# Reading a Two-Helix Grip on a WYL Domain

The target is a WYL domain-containing protein from the bacterium *Mesobacillus maritimus*, and the sequence shown may be one domain of it. The binder is a small protein of 87 residues. Every structure and every binding result below is computed; none has been measured in a laboratory.

Target sequence: MQNILVRAIEQQQLVQIIYLDANQKITQRIVRPYEINEKHLKGFCFLRKQVRLFKLDDILAVSPLRQTNKRLG

Starting binder sequence: EIDYKSLSEKDLISILKELKRYQKELNKLIFEAMKSMEKIFKSQFKKLDELKKQGGDIKEIKKLEKRINRNHKNFLDFVIETKKQNQ

Modelled complex:
């Protein structure tokens, strides 16, 4: 999981995640990842259209977005 | 809705190949999520057992039970909805 996120940050690549939020809702999200540490991923969430902190423990799955080489600002 | 007159057979085959690849990738992502949820449930049940064994705060026990039930329901709903969209 963290290897995919680190590579996506370096390559400015979007990711798909399945995320368990604080309200225990599970959603699929497209994210432009900016920074990662031991506990959090910081990135632009296209669902909420804002920068969010994602708890790594609450990211249930992650994959690179296969079809886009485009940067979404 | 597809404008058939504007699409060649080669374009349609390419679109079908991309849809099949996308479905495959989505199924893999869901399977990964199921494994992650299994770990979360195992950890939550272990904590619940420890709280009950130690005579922990009943309010904390009830809060954790409610969280487990909600996570279970929400994950099942997510899987069902996602598989409906794929079929």
């Amino acid at each position: 999981m963290q290897n995919i996120l680190v590579r996506a940050i370096e390559q400015q690549q979007l990711v798909q995640i399945i995320y368990l939020d604080a309200n225990q809702k599970i959603t699929q999200r497209i994210v432009r990842p900016y920074e990662i540490n031991e506990k959090h991923l910081k990135g632009f969430c296209f669902l909420r259209k804002q920068v969010r902190l994602f708890k790594l423990d609450d990211i249930l799955a992650v994959s690179p977005l296969r079809q886009t080489n485009k940067r979404l600002g | 809705e597809i404008d058939y007159k504007s699409l060649s057979e080669k374009d349609l085959i390419s679109i079908l190949k991309e849809l099949k690849r996308y479905q495959k990738e989505l199924n893999k992502l869901i399977f990964e999520a199921m494994k992650s949820m299994e770990k979360i449930f195992k950890s939550q049940f272990k904590k619940l057992d420890e709280l009950k064994k130690q005579g922990g705060d009943i309010k904390e026990i009830k809060k954790l039970e409610k969280r487990i039930n909600r996570n279970h329901k929400n994950f099942l709903d997510f899987v069902i909805e996602t598989k409906k969209q794929n079929q």

## The site and the starting grip

The site is mostly strand. Target residues Q16, I18 and L20 line one part, Q24 to Q28 another, and L60 to S63 a third, with D57 on a nearby helix. Greasy side chains (I18, I26, L60, V62) sit beside polar ones (Q24, Q28).

The binder uses its second and third helices. On helix 2, L29, A33, S36 and M37 cover target I18, L60, A61 and V62, while E25 forms a salt bridge with target R66. On helix 3, F75 and F78 cover I26 and its neighbors, and R70, N71 and N74 meet Q24. This is the first working design; each mutant is compared with the working design of its moment.

## The greasy center and its edge

What happens when helix 2 takes I30Y and helix 3 takes F78I?

This mutant is predicted to bind more weakly, so the working design stays. Y30 gains ground: I30 only grazed target I18, whereas tyrosine lies against it and hydrogen-bonds to Q28. F78 touched I18, I26 and T27, but I78 keeps only I26. Binder F75 also loses I26, while N74 gains it. The smaller I78 probably covers less greasy surface, though the two changes are not separated.

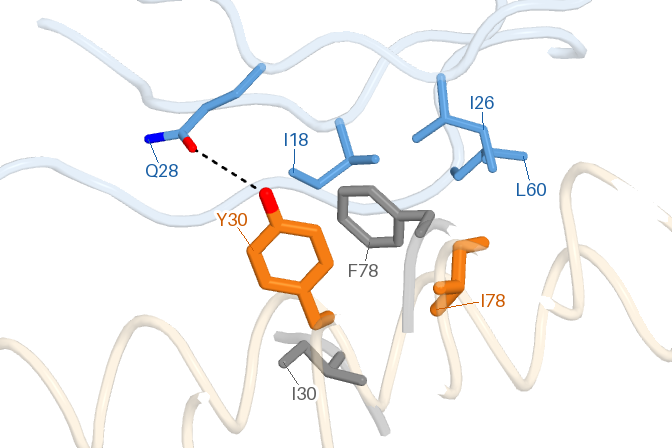
Close-up of I30Y and F78I, with the old binder laid onto the new pose: old side chains gray, new ones orange, and target residues I18, I26, Q28 and L60 blue. The close-ups each come from a single predicted structure, whose polar contacts are dashed; the text follows the consensus of the predictions, so the two can differ.

Further along helix 2, how does I40F fare?

The modelled interface deteriorates greatly, and the change is dropped. I40 lightly touched target L20, D57 and L60. With F40 the model settles on no reliable placement, so the new contacts cannot be read. Phenylalanine's extra bulk may be hard to fit here.

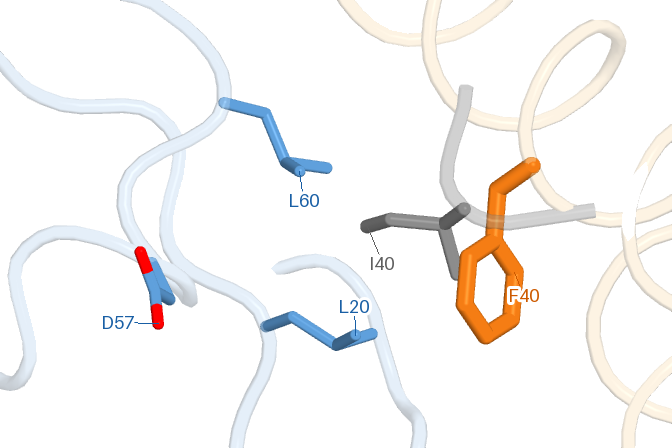
Close-up of I40F with target residues L20, D57 and L60.

## The polar patch at Q24 and Q28

On helix 3, does R70M matter?

It is predicted to be neutral, and the working design keeps R70. Both the arginine and the methionine lie against target Q24. Losing the positive charge seems to cost little, perhaps because Q24 is itself uncharged.

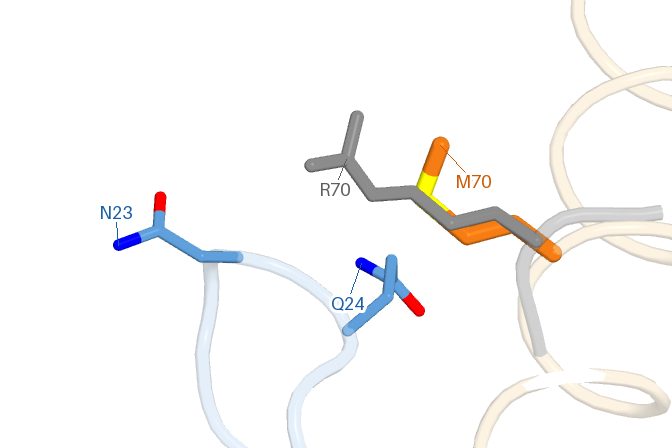
Close-up of R70M with target residues N23 and Q24.

Near the start of helix 2, what do Y22K and L26Q do together?

The pair is computed to be favorable, and this mutant becomes the working design. Y22 and L26 each only brushed target Q28. K22 has no lasting contact with the target, but Q26 hydrogen-bonds to Q28, and binder N71 gains a hydrogen bond to Q24. A polar side chain plausibly suits polar Q28 better than leucine does, although the gain belongs to the pair.

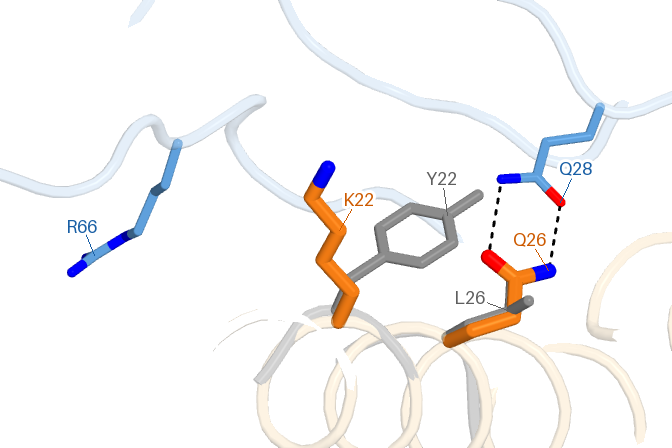
Close-up of Y22K and L26Q with target residues Q28 and R66.

N71 now hydrogen-bonds to target Q24 and rests against it. What if it becomes glutamate, N71E?

The mutant is predicted to bind far more weakly, and N71 stays. No dependable pose emerges, so what E71 does at the interface is unknown. One likely problem is that glutamate puts a larger, negatively charged group where a neutral amide had fitted.

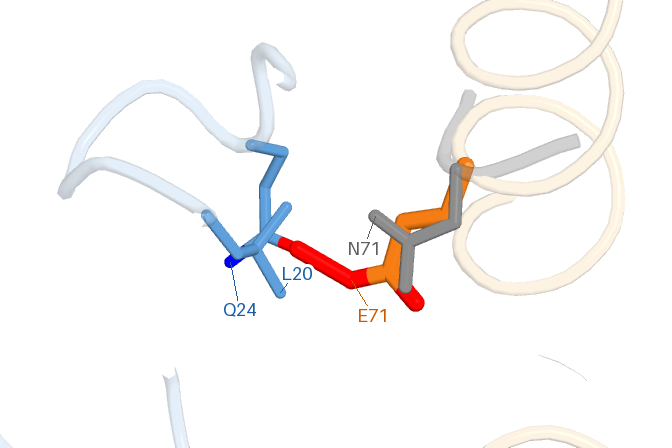
Close-up of N71E with target residues L20 and Q24.

## Along L60, A61 and V62

What follows from S36R on helix 2 combined with F75Y on helix 3?

The combination is computed to be unfavorable and is not kept. S36 had hydrogen-bonded to the backbone of target L60 while resting against that residue. R36 still touches L60, but its hydrogen bonds go to the backbone of D57 and I59 instead. Y75 keeps F75's contact with I26, M37 gains I26, and F78 loses T27. Arginine's size may disturb a spot that suited small serine, but F75Y could share the blame.

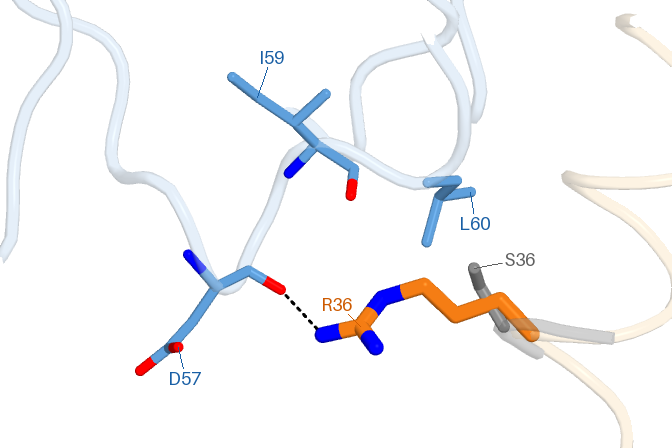
Close-up of S36R with target residues D57, I59 and L60.

Now E32Q on helix 2 and R70N on helix 3: what does this pair do?

The modelled interface improves, and both changes enter the working design. E32 lay against target A61; Q32 does too, and adds a hydrogen bond to the backbone of V62. R70 had lain against Q24 and bonded to the backbone of N23, while N70 hydrogen-bonds to Q24 itself. Neutral amides appear to suit both spots, but the pair does not show which change matters more.

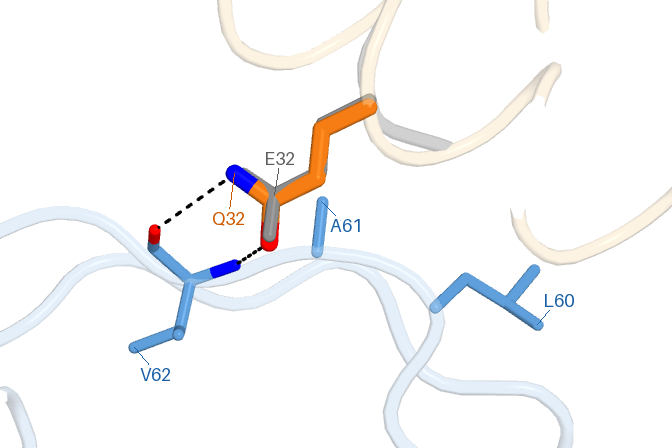
Close-up of E32Q with target residues L60, A61 and V62.

## Q24 again, and the faces turned away

Does the working design tolerate Q44R on helix 2 with N70M on helix 3?

It is predicted to bind more weakly, so Q44 and N70 remain. Q44 had no lasting target contact; R44 hydrogen-bonds to target Q24. M70 still touches Q24 but, lacking a polar end group, gives up N70's hydrogen bond. The hydrogen bond from the backbone of binder R67 to Q24 disappears as well. Which change does the harm is unresolved here.

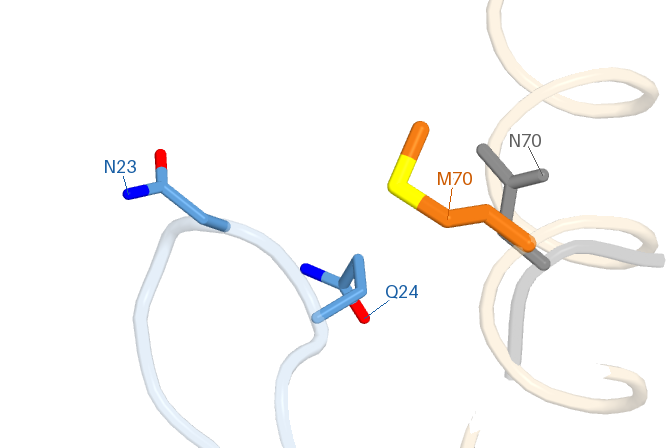
Close-up of N70M with target residues N23 and Q24.

What about trimming two side chains to alanine, S43A on helix 2 and K63A on helix 3?

The double change is predicted to be neutral, and the working design is unchanged. Neither position has a lasting target contact before or after, which fits the lack of effect.

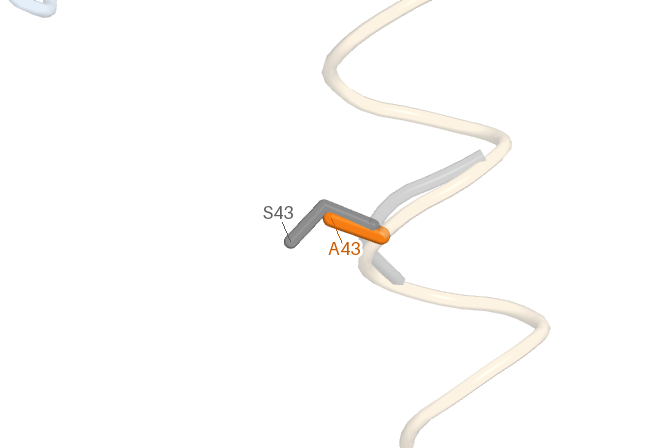
Close-up of S43A, with no target residue near enough to be drawn.

## The I18 pocket and the helix 2 surface

L29 sits on helix 2, facing the target. What does the small step L29V do?

The modelled interface deteriorates sharply, so leucine stays. L29 reached target I18, Q28, A61 and V62, whereas V29 keeps only I18. The hydrogen bond between binder Q26 and target Q28 goes too. Valine's shorter side chain probably cannot cover the same greasy surface.

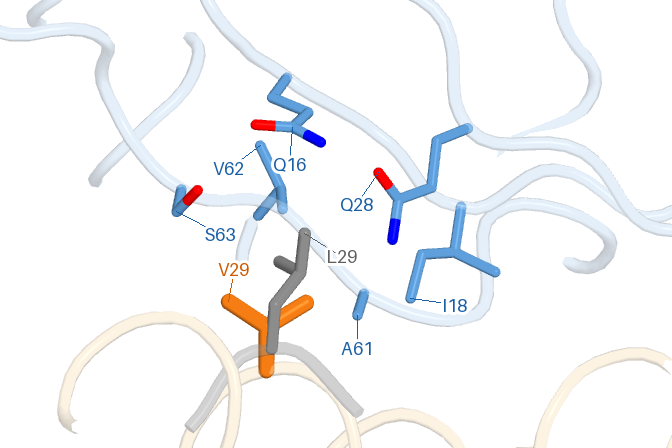
Close-up of L29V with target residues Q16, I18, Q28, A61, V62 and S63.

How does helix 2 respond to S36G together with Q44R?

This mutant is predicted to bind more weakly, and neither change is kept. S36's hydrogen bond to the backbone of target L60 is gone, and G36, with no side chain to offer, only skims that residue. R44 bonds to Q24, while the hydrogen bonds to Q24 from N70 and from R67's backbone are lost. M37 gains I26. Both changes remain suspects.

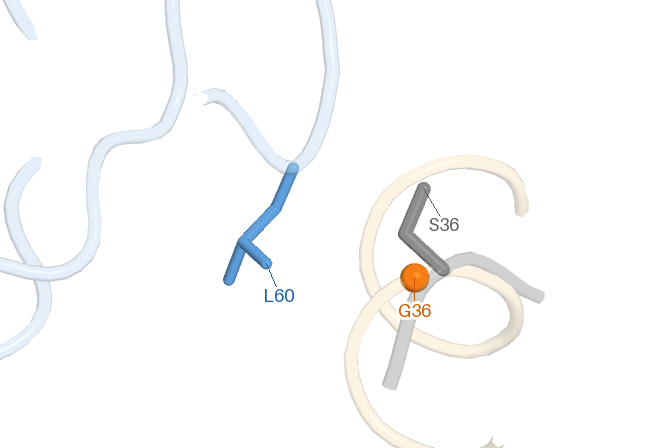
Close-up of S36G with target residue L60.

What do K39R on helix 2 and K62E on helix 3 do?

Together they are predicted to be neutral, so the working design stands. One change keeps a positive charge and the other reverses it, yet none of the four side chains makes a lasting target contact. Charge here seems to matter little to the target.

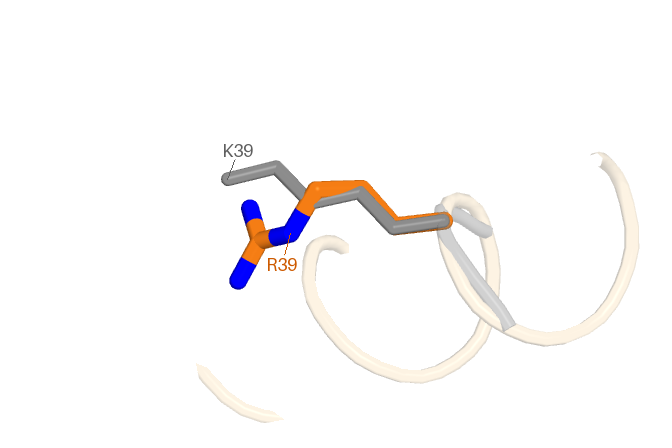
Close-up of K39R, with no target residue near enough to be drawn.

## Back to A61 and V62

What is the result of Q26P with Q32W, both on helix 2?

The pair is computed to be strongly unfavorable and is rejected. P26 loses the hydrogen bond to target Q28. W32 only skims L60 and A61, without Q32's hydrogen bond to the backbone of V62. The whole pose shifts: L29 gains Q16, and binder R21 moves away from the like-charged R66. Proline fits poorly inside a helix, a likely contributor, but tryptophan's share is unknown.

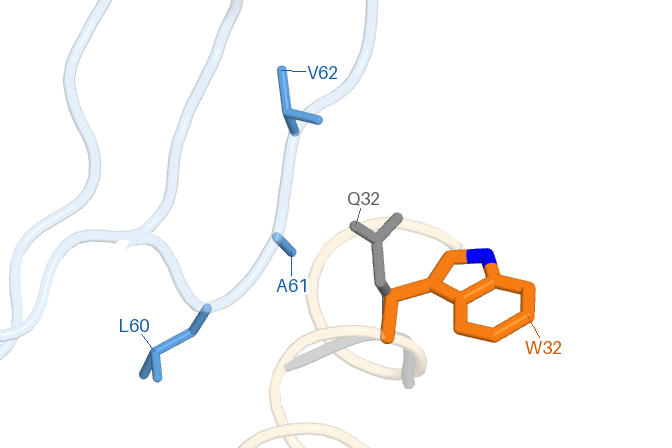
Close-up of Q32W with target residues L60, A61 and V62.

And a gentler swap at the same position, Q32N, made alongside R67Y on helix 3?

The outcome is predicted to be neutral, and the working design keeps Q32 and R67. N32 loses the hydrogen bond to V62's backbone and touches L60 and A61 only faintly, perhaps because it is shorter. Y67 keeps both the backbone hydrogen bond to Q24 and the contact with it. So Q32's contacts may matter less than they appear to, unless R67Y offsets their loss.

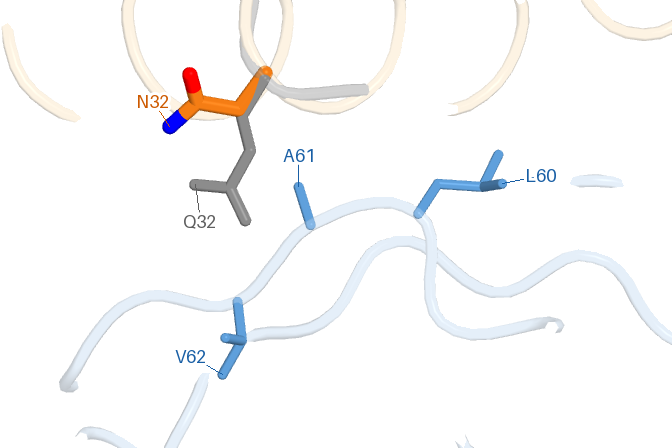
Close-up of Q32N with target residues L60, A61 and V62.

What if helix 2 takes E18Q and A33P?

The mutant is predicted to bind far more weakly, and the working design is retained. E18 had no lasting target contact, while A33 lay against target I18 and L60. No trustworthy pose remains in which to read Q18 or P33. Proline's tendency to break helices is the likelier cause, though the changes were made together.

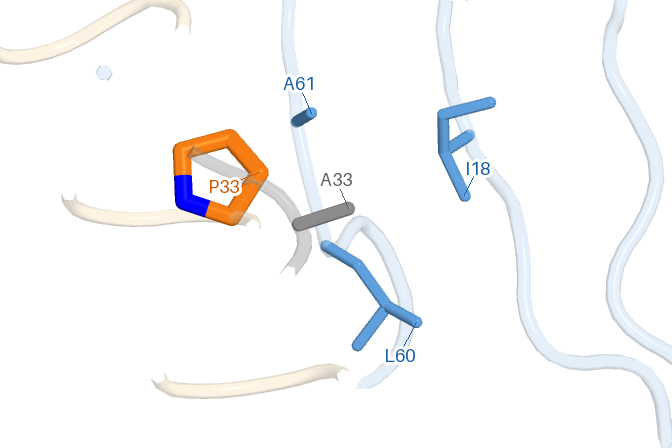
Close-up of A33P with target residues I18, L60 and A61.

## Q24 and beyond

What does Q44R do on its own?

It is computed to be unfavorable, so Q44 stays. R44 gains a hydrogen bond to target Q24, and N71 rests against Q24, but the hydrogen bonds from N70 and from R67's backbone vanish. The likely lesson is that a new bond can cost more than it brings when it displaces others.

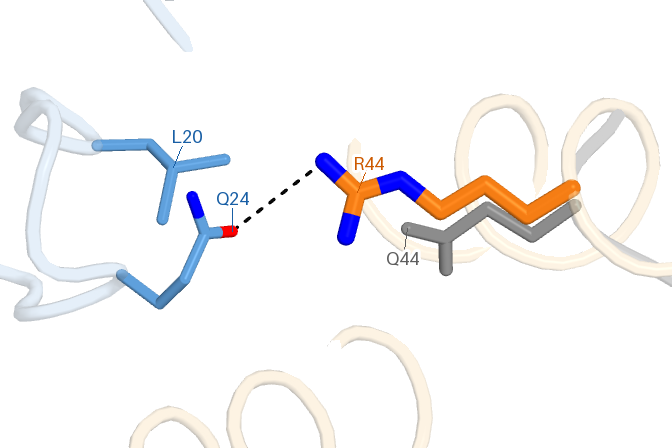
Close-up of Q44R with target residues L20 and Q24.

On helix 2, what comes of M34K?

It is predicted to be beneficial, and K34 joins the working design. Neither M34 nor K34 has a lasting target contact, so the contacts do not explain the gain.

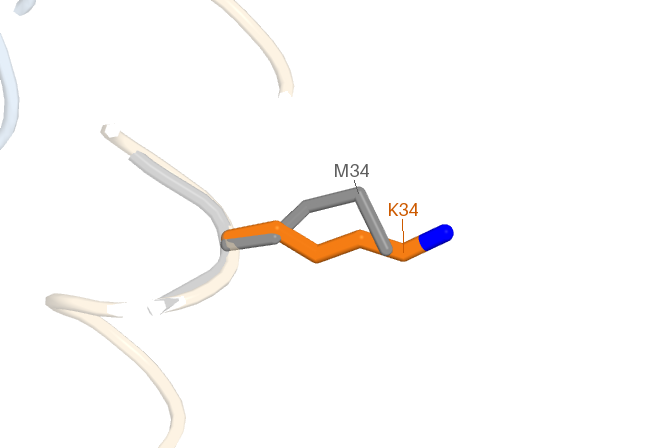
Close-up of M34K, with no target residue near enough to be drawn.

The best design overall is therefore the one carrying Y22K, L26Q, E32Q, M34K and R70N. It is predicted to bind far more tightly than the starting design, with a confidently modelled interface.

Final binder sequence: EIDYKSLSEKDLISILKELKRKQKEQNKLIFQAKKSMEKIFKSQFKKLDELKKQGGDIKEIKKLEKRINNNHKNFLDFVIETKKQNQ

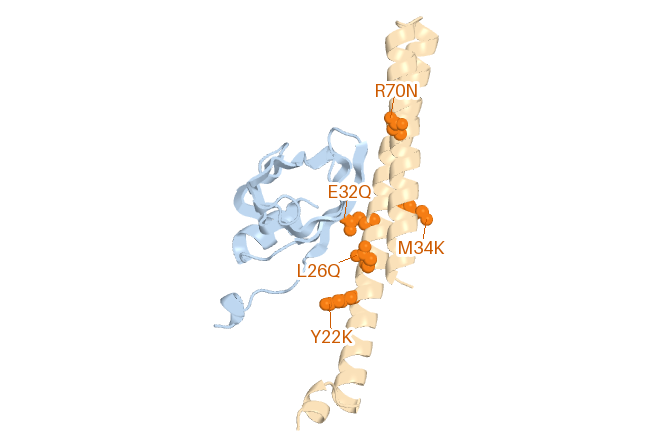
The whole final complex, with the target pale blue, the binder pale orange, and the side chains that differ from the start shown as orange spheres.

## What this target wants from a binder

The predictions favor a greasy core on helix 2. L29 covers target I18, A61 and V62, and even valine is too little there. A33 and S36 lie close to the target, and the predictions favor keeping them small, with serine also bonding to L60's backbone; the evidence is shared, since every change at either position came with another. At I40, phenylalanine is best avoided.

On helix 3, F75 and F78 supply greasy cover for I26 and its neighbors. Shrinking F78 looks unwise, though that was never tested alone.

Around target Q24 and Q28, the predictions favor neutral, polar side chains: N71, N70 and Q26, with N74 bonding to Q24's backbone. Glutamate at 71 is strongly disfavored. Support for N70 and Q26 comes from paired changes, and methionine at 70 was neutral in the starting design. Q32 is a reasonable choice, not a proven need.

Finally, the predictions warn against arginine at 44, which disturbs existing bonds to Q24, and against proline within helix 2. Positions away from the target often tolerate change, but K34 shows that they can still matter for reasons the contacts do not reveal.